The site on Aphanomyces peptide deformylase posed a problem of mixed chemistry. Leucines and aromatic rings lay among acidic and basic side chains, next to loops with exposed backbone groups. A binder had to cover the greasy surfaces without leaving their polar neighbors stripped of water and unpaired.

Target sequence: MGKQSRNKKKQRAIAMHRLVYLGNSALRKMSVPVKDVKEIVPIVKSMKSIVREYQGLGLAAPQIGVNQRFFLMIEQVPGDEDAEFTYEAVINPVITSASSTVTKDFEGCLSFPGYQGIVPRASEIQVAYTTLDGRKVENRTLTDLHARVFQHELDHLDGVMFLDKSDISALIHEDEFRNMDTLDLHLLLKDD

Starting minibinder, 63 residues: MEEEEKKLLEKMKKEFKKFIENGFTKEEALKALENFALRSLYVDGGKKIYWKVFLKLKKELKK

Backbone model:
Amino acid sequence: MGKQSRNKKKQRAIAMHRLVYLGNSALRKMSVPVKDVKEIVPIVKSMKSIVREYQGLGLAAPQIGVNQRFFLMIEQVPGDEDAEFTYEAVINPVITSASSTVTKDFEGCLSFPGYQGIVPRASEIQVAYTTLDGRKVENRTLTDLHARVFQHELDHLDGVMFLDKSDISALIHEDEFRNMDTLDLHLLLKDD
Amino acid sequence: MEEEEKKLLEKMKKEFKKFIENGFTKEEALKALENFALRSLYVDGGKKIYWKVFLKLKKELKK
């Protein structure tokens, strides 16, 4: 393989890795399992750059036009105001059990920018997945924020977006969301 | 920039007090404000400021 061939492959990977938005067919396709973790390493690097730029809580491969079963999820909620977010790659994820307890909260999506919607999710889940270094995680319990992010990103792998599970007539534009009284927003989450 | 942070901190303090006035505990109010500050992080620019200012509020309320 020539030097020119390797450079073209590298540049093609860079050019292919940007956000796609609602209406792009990749967001509605069922993603296929990752067979070789090594093949997605450069894609994961690109996704980490994108999700960090936008300070997202997660990002699924379909959101950059890649219909493979992996996503990024924030590792920890930062306690230091200057700390950068770090992200874990979650490969071939499954939910093995979900609580009957459901919590409503606001969700937004980088592929549907400018809107928040209220989405019910299981409050606690048990999950299995493969890490980027090939290790198997077989029974991890996720709660609250991480449970919500995992469910949100897994839906993307099945061609499902949060707006499919929200009341579309009650979506809130981010400018309105930003200016609304936080107590009023909180009370909307309690409204049945 | 420092002016915008100060303005947002004042807003968050008012919102915290409003939770307390409506019967929420300090812990419940802080959790609610934390959740909304985190939701602001998916969007550019001024959204990063929400998390920074929330952490400052949390420190001030620990006094």
């Amino acid at each position: 393989m020539g030097k020119q061939s390797r450079n073209k492959k590298k540049q093609r990977a860079i050019a292919m890795h940007r956000l796609v938005y609602l209406g792009n067919s990749a967001l509605r396709k069922m993603s296929v399992p990752v067979k070789d973790v090594k093949e997605i390493v450069p894609i994961v690097k690109s996704m980490k750059s994108i999700v960090r730029e936008y300070q997202g809580l997660g990002l699924a491969a379909p959101q950059i036009g890649v219909n493979q079963r992996f996503f990024l999820m924030i590792e920890q909620v930062p306690g230091d105001e200057d700390a950068e977010f770090t992200y874990e790659a979650v490969i071939n994820p499954v939910i093995t059990s979900a609580s009957s307890t459901v919590t409503k909260d606001f969700e937004g999506c980088l592929s549907f920018p400018g809107y928040q919607g209220i989405v019910p999710r299981a409050s606690e889940i048990q999950v299995a997945y493969t890490t980027l270094d090939g290790r198997k995680v077989e029974n991890r319990t996720l709660t609250d924020l991480h449970a919500r992010v995992f469910q949100h990103e897994l839906d993307h792998l099945d061609g499902v977006m949060f707006l499919d599970k929200s009341d579309i007539s009650a979506l809130i534009h981010e400018d309105e969301f930003r200016n609304m009284d936080t107590l009023d927003l909180h009370l909307l989450l309690k409204d049945d | 920039m420092e002016e915008e942070e100060k303005k947002l901190l004042e807003k968050m303090k008012k919102e915290f007090k409003k939770f307390i006035e409506n019967g929420f505990t300090k812990e419940e109010a802080l959790k609610a404000l934390e959740n909304f500050a985190l939701r602001s992080l998916y969007v550019d620019g001024g959204k990063k400021i929400y998390w920074k200012v929330f952490l400052k509020l949390k420190k001030e309320l620990k006094k």

All structures were computed, and every effect described here came from a model's assessment of the predicted interface, not from measurement. Each step applied one or more replacements to the baseline, the best design up to that point.

## Step 1: F19->L, D44->A, L55->F

The calculation disfavored these replacements. In helix 1, binder F19 had covered target T182, L183 and H186, whereas leucine reached only L183. In helix 3, binder L55 had rested along target G79, D80 and E81, but phenylalanine kept only G79. The binder's loop position 44 made little contact either way. Reduced packing was a likely cost, though no single replacement could be blamed.

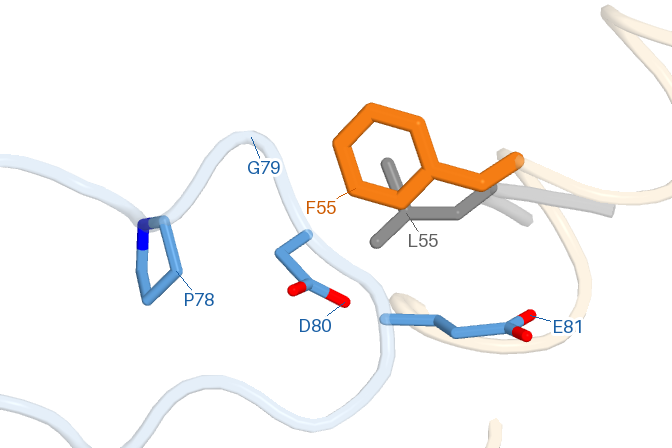
Binder L55->F near target P78, G79, D80 and E81, with the old side chain gray, the new one orange and target residues blue. Each close-up shows one of several predicted models, with close polar atoms joined by dashes; the description keeps to bonds found in a majority of the models.

## Step 2: K59->Y

The calculation was indifferent to K59->Y, and the baseline stayed. This helix 3 lysine had formed a salt bridge with target E81, while tyrosine found no lasting partner. The bridge apparently contributed little.

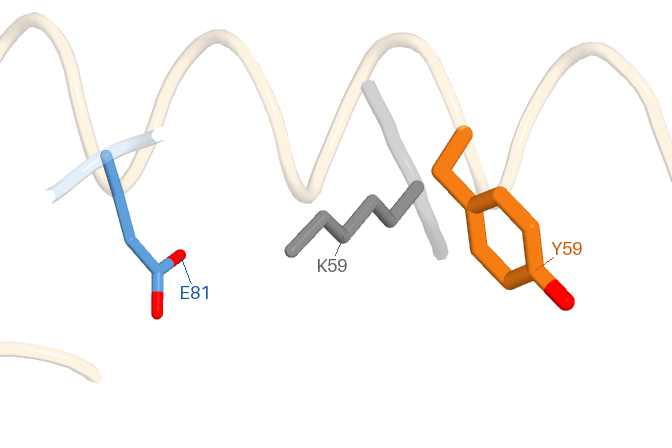
Binder K59->Y beside target E81.

## Step 3: K47->N

K47->N was neither favored nor disfavored, and was dropped. The loop lysine had lain against target R178, bringing like charges together. Asparagine removed both the repulsion and the packing, effects that may have been small or offsetting.

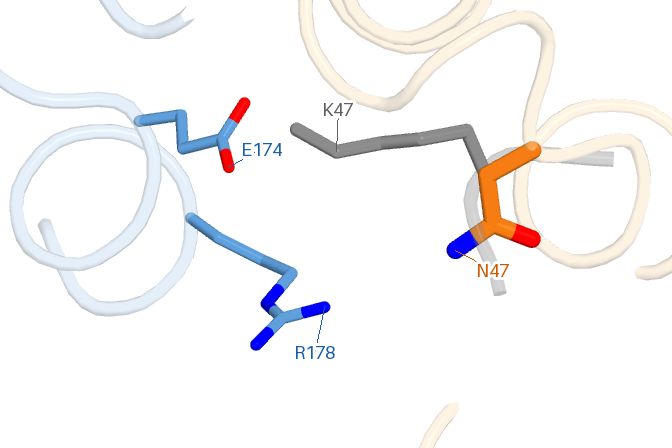
Binder K47->N with target E174 and R178.

## Step 4: K47->V, K52->V

This pair came out level with the baseline and was not kept. Binder V47 left target R178 and hydrogen bonded through its backbone to target Q55. In helix 3, V52 still leaned on target E81, suggesting that a positive charge was dispensable there.

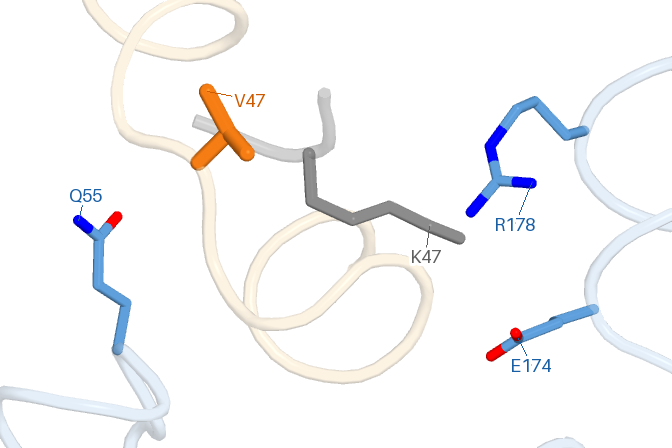
Binder K47->V with target Q55, E174 and R178.

## Step 5: F19->Q, L41->W

The pair was disfavored by the calculation. Binder F19 had covered target T182, L183 and H186, and loop residue L41 had met target F85. The variant could not be placed reliably, so its contacts offered no explanation. Either the polar glutamine or the bulky tryptophan could have been responsible.

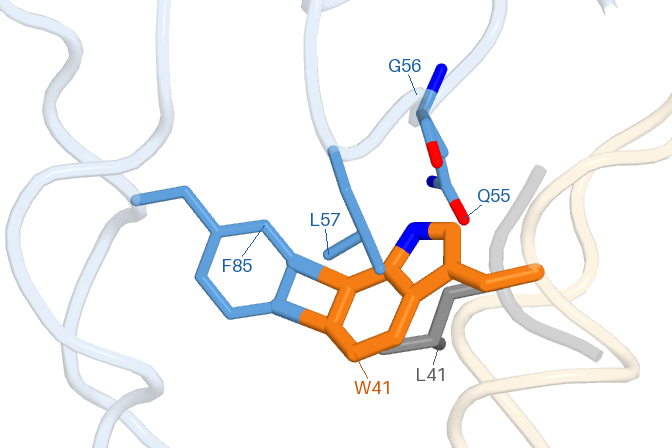
Binder L41->W with target Q55, G56, L57 and F85.

## Step 6: E15->R, K18->E, F24->V

The calculation disfavored this combination. In helix 1, E15 had hydrogen bonded to the side chain and backbone of target T182; arginine bonded instead to the backbone of target M180 and L183. Reversing the charge of binder K18 removed its salt bridge to target D181, and the small valine at loop position 24 lost target L183 and H186. Any of these changes might have mattered.

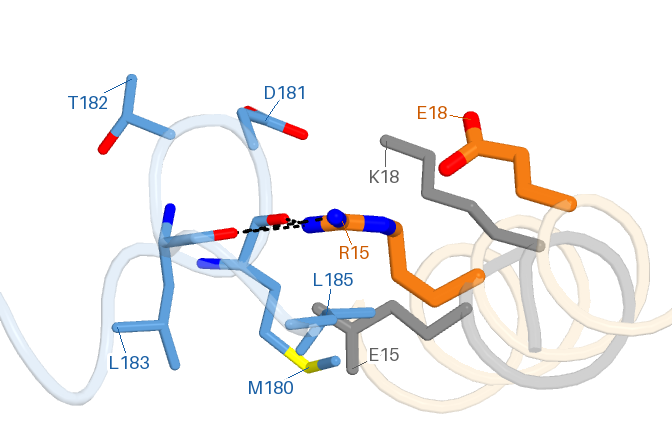
Binder E15->R and K18->E with target M180, D181, T182, L183 and L185.

## Step 7: L41->T

L41->T was favored by the calculation and entered the baseline. Leucine had touched target F85, whereas threonine sat against target Q55. Binder L38 took over F85, binder Y42 gained a hydrogen bond to the backbone of target G108, and binder D44 formed a salt bridge with target R178. A smaller, polar residue seemed to let the surrounding loop settle more closely.

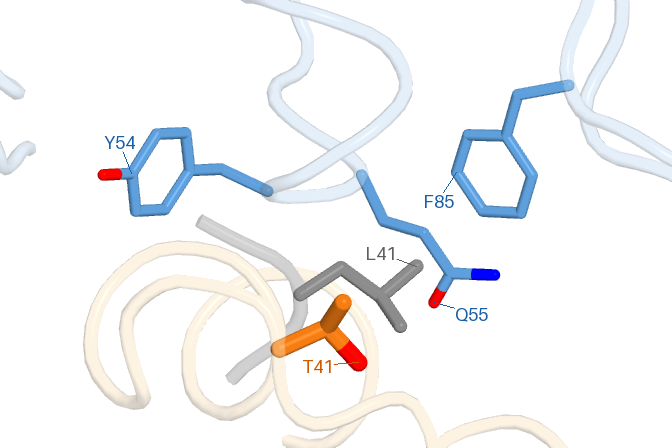
Binder L41->T with target Y54, Q55 and F85.

## Step 8: K11->A

The calculation disfavored K11->A. From helix 1, lysine had hydrogen bonded to the backbone of target R178, which alanine's methyl group could not do. The bond from binder E15 to the target T182 side chain also disappeared, as did packing of binder K18 on target D181. The long lysine may have helped position this helix.

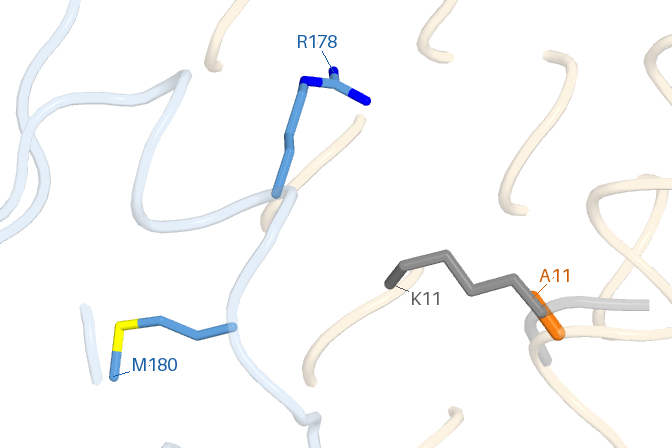
Binder K11->A with target R178 and M180.

## Step 9: K11->E, F24->Q, Y50->E

Together, these were disfavored. Binder E11 lost the bond to the target R178 backbone, Q24 only grazed target H186, and E50 in helix 3 scarcely reached R178, where tyrosine had packed. Neither new acid formed a salt bridge with that arginine. Step 8 made the loss of K11 a plausible contributor.

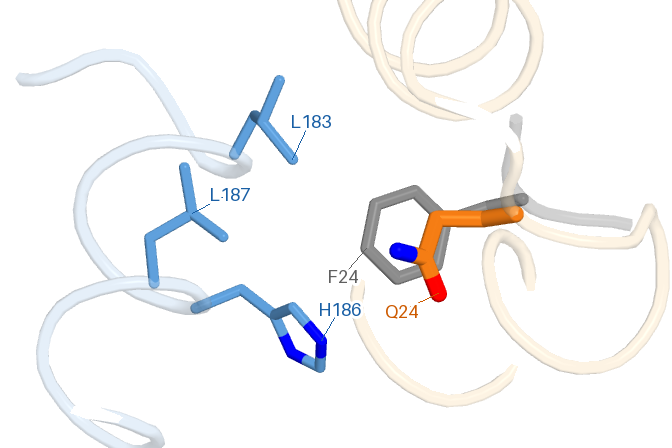
Binder F24->Q with target L183, H186 and L187.

## Step 10: Y42->W

Y42->W made no appreciable difference to the calculation, so tyrosine stayed. It had nestled against target G56, G108, C109 and L110, hydrogen bonding to the backbone of G108 and L110. Tryptophan at this loop position merely brushed the target. The contacts did not explain why that loss was tolerated.

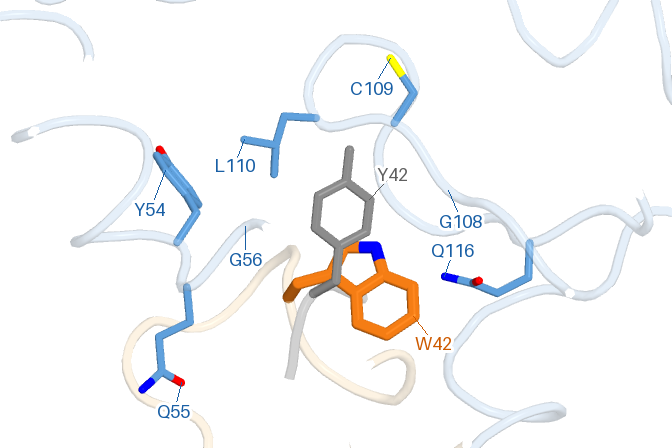
Binder Y42->W with target Y54, G56, G108, C109, L110 and Q116.

## Step 11: F24->L, Y42->I, G46->E

This set of loop replacements was disfavored by the calculation. Binder L24 held target H186 but lost L183, while I42 and E46 had no stable partners. The salt bridge from binder D44 to target R178 also went. Every variant lacking F24 had fared worse, although each carried other changes.

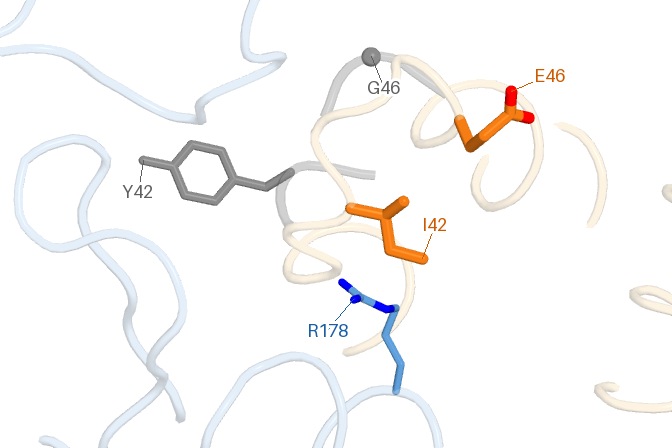
Binder Y42->I and G46->E near target R178, with the old binder laid onto the new pose.

## Step 12: Y50->F

The calculation showed no preference for Y50->F, and the baseline stood. Phenylalanine lay against target R178 as tyrosine had, while contacts shifted elsewhere. The ring appeared sufficient at this helix 3 position without its hydroxyl.

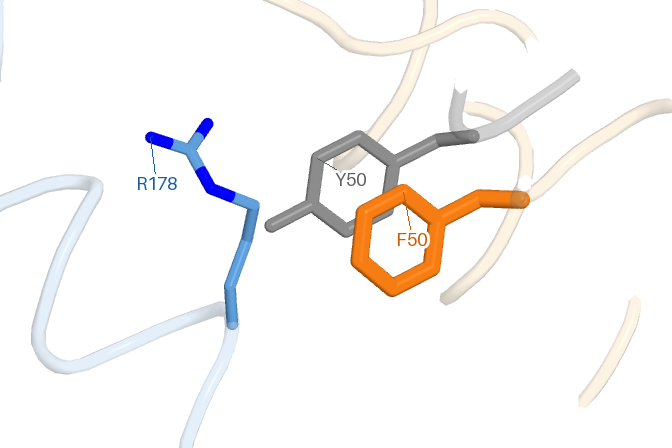
Binder Y50->F beside target R178.

## Step 13: G46->F

G46->F proved neutral and was set aside. The loop glycine had skimmed target Y54 and E53, whereas phenylalanine packed against target R178. Binder K11 lost its backbone partner at R178 and T41 left target Q55, so gains and losses may have balanced.

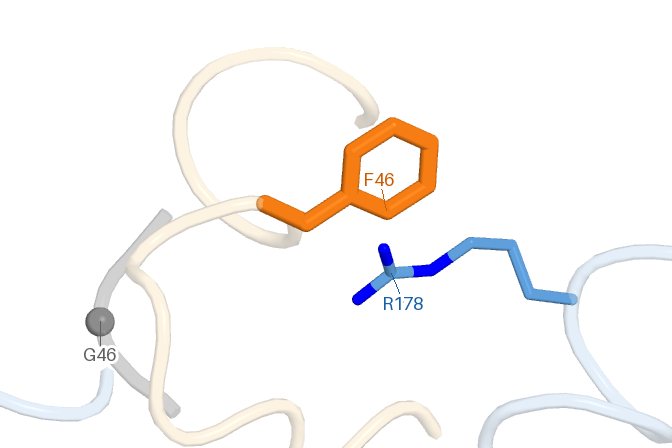
Binder G46->F near target R178, with the old binder superimposed on the new pose.

## Step 14: E2->T, E15->D, V43->N

The calculation favored this group, and all three were carried forward. Binder D15 preserved glutamate's hydrogen bonds to target T182 with a shorter side chain, still near the like charge of target D181. In the loop, V43 had packed against target Q116 and E174, while asparagine only brushed E174 and R178. Binder position 2 had no steady contact in either form. Binder K11 gained packing on target N179 and a bond to the M180 backbone. Helix 1 may have seated better, but the credit could not be divided.

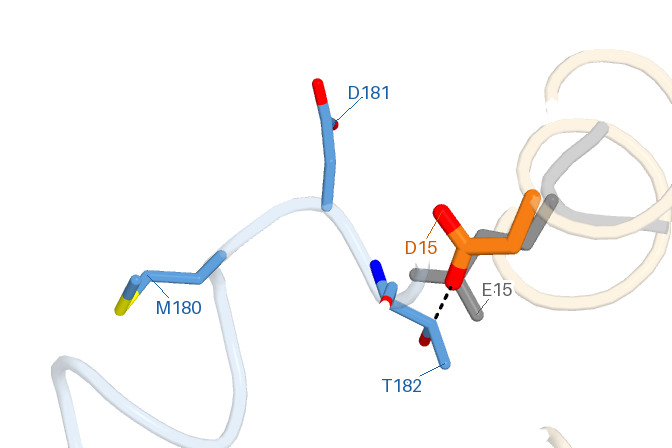
Binder E15->D with target M180, D181 and T182.

## Step 15: A32->I, T41->N

The result was essentially unchanged, and neither replacement was retained. In helix 2, isoleucine met target H186 just as alanine had. Binder T41 by now only grazed target Y54, E174 and R178; asparagine added a hydrogen bond to target Q55, without evident benefit to the pair.

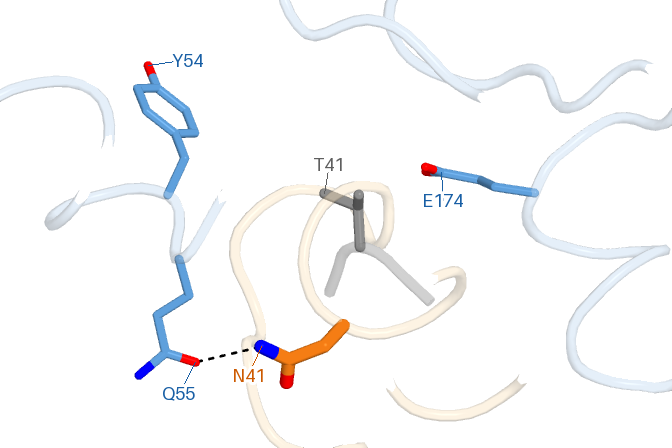
Binder T41->N with target Y54, Q55 and E174.

## Step 16: F36->Y, S40->P

These replacements were favored by the calculation and joined the baseline. In helix 2, Y36 kept phenylalanine's packing on target F177, T182 and L185 but gave up F106, H186 and L189. It gained packing and backbone-mediated hydrogen bonds with target R178. Loop residue S40 had hardly reached target F177, whereas proline rested on target G56. Binder T41 and the backbone of binder R39 also bonded to R178. Tyrosine's added hydroxyl and proline's restricted backbone could each have helped organize this network; neither was tested alone.

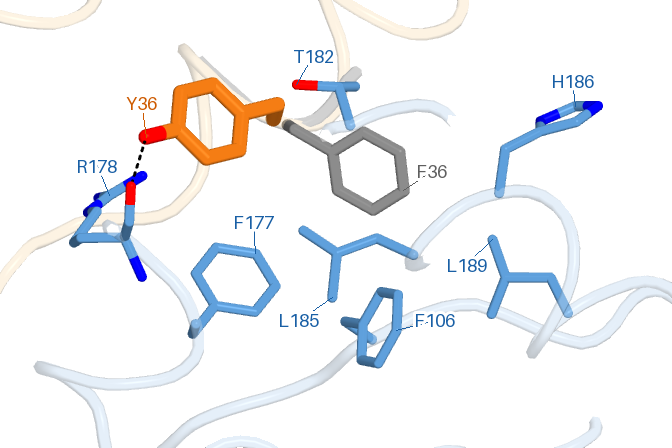
Binder F36->Y with target F106, F177, R178, T182, L185, H186 and L189.

## Step 17: T41->N

On its own, T41->N was neither favored nor disfavored, so threonine remained. Both residues packed against target E174 and hydrogen bonded to target R178. Either small polar side chain seemed adequate in this loop.

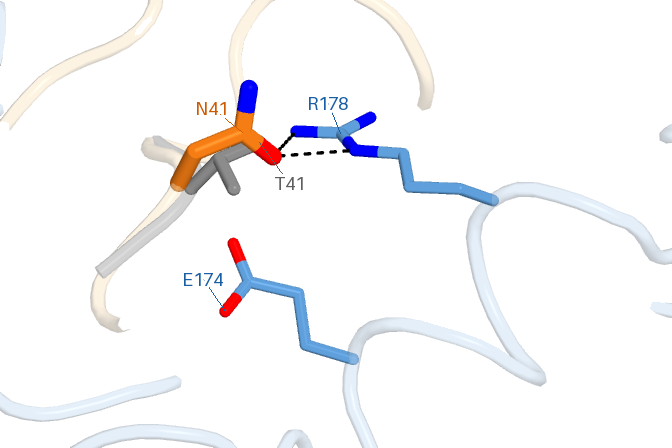
Binder T41->N with target E174 and R178.

## Step 18: A32->I, K48->F

The calculation strongly disfavored this pair. Binder I32 still touched target H186. Loop residue K48 had bonded to the backbone of target R52 and lain along E53 and Q55; phenylalanine kept Q55 but traded the others for target F85. Binder Y36 also lost its packing and hydrogen bonds with target R178. Because A32->I had been tolerated in step 15, K48->F was the likelier cause, although isoleucine might have behaved differently one helical turn from the new tyrosine.

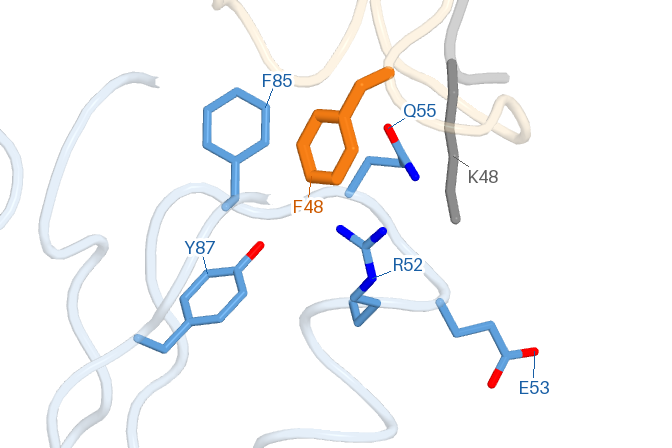
Binder K48->F with target R52, E53, Q55, F85 and Y87.

## The resulting design

The best design was the baseline from step 16, carrying E2->T, E15->D, F36->Y, S40->P, L41->T and V43->N. The calculation favored it over the start by a wide margin, and its interface was predicted with confidence.

Final sequence: MTEEEKKLLEKMKKDFKKFIENGFTKEEALKALENYALRPTYNDGGKKIYWKVFLKLKKELKK

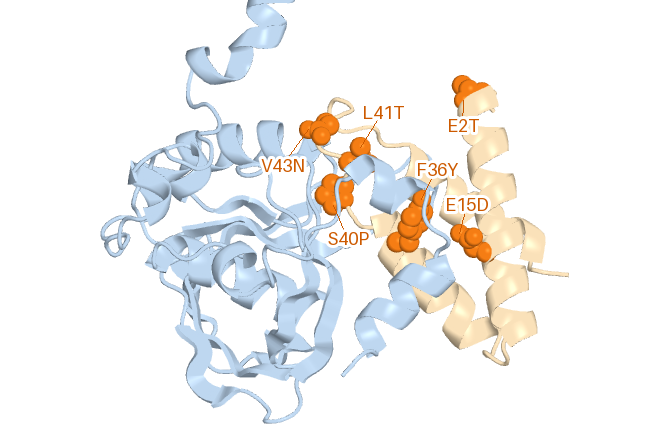
The final complex, with the target pale blue, the binder pale orange and side chains that differ from the start as orange spheres.

## What the predictions favored

Against target T182, L183 and H186, the predictions favored designs with aromatic rings at binder positions 19 and 24, although these were changed only in combinations. Polar residues on helix 1 bordered that patch: a lysine at 11 reaching the target backbone, an acid at 15 bonding to target T182, and a lysine at 18 pairing with target D181.

Around target R178, the preferred arrangement had tyrosine at binder position 36 together with proline at 40, a small polar residue at 41, and an aromatic ring at 50. Binder Y42 lay against target G108 to L110, with tryptophan tolerated in its place. The unvaried binder L38 and W51 covered target V77 and F85, and binder K48 reached the backbone of target R52.

The lysines at binder positions 47, 52 and 59 mattered little in the replacements tried. The changes to avoid, by these predictions, were removing K11, placing a large hydrophobic residue at 41 and, on the less direct evidence of combined replacements, giving up the rings at 19 and 24 or exchanging K48 for phenylalanine.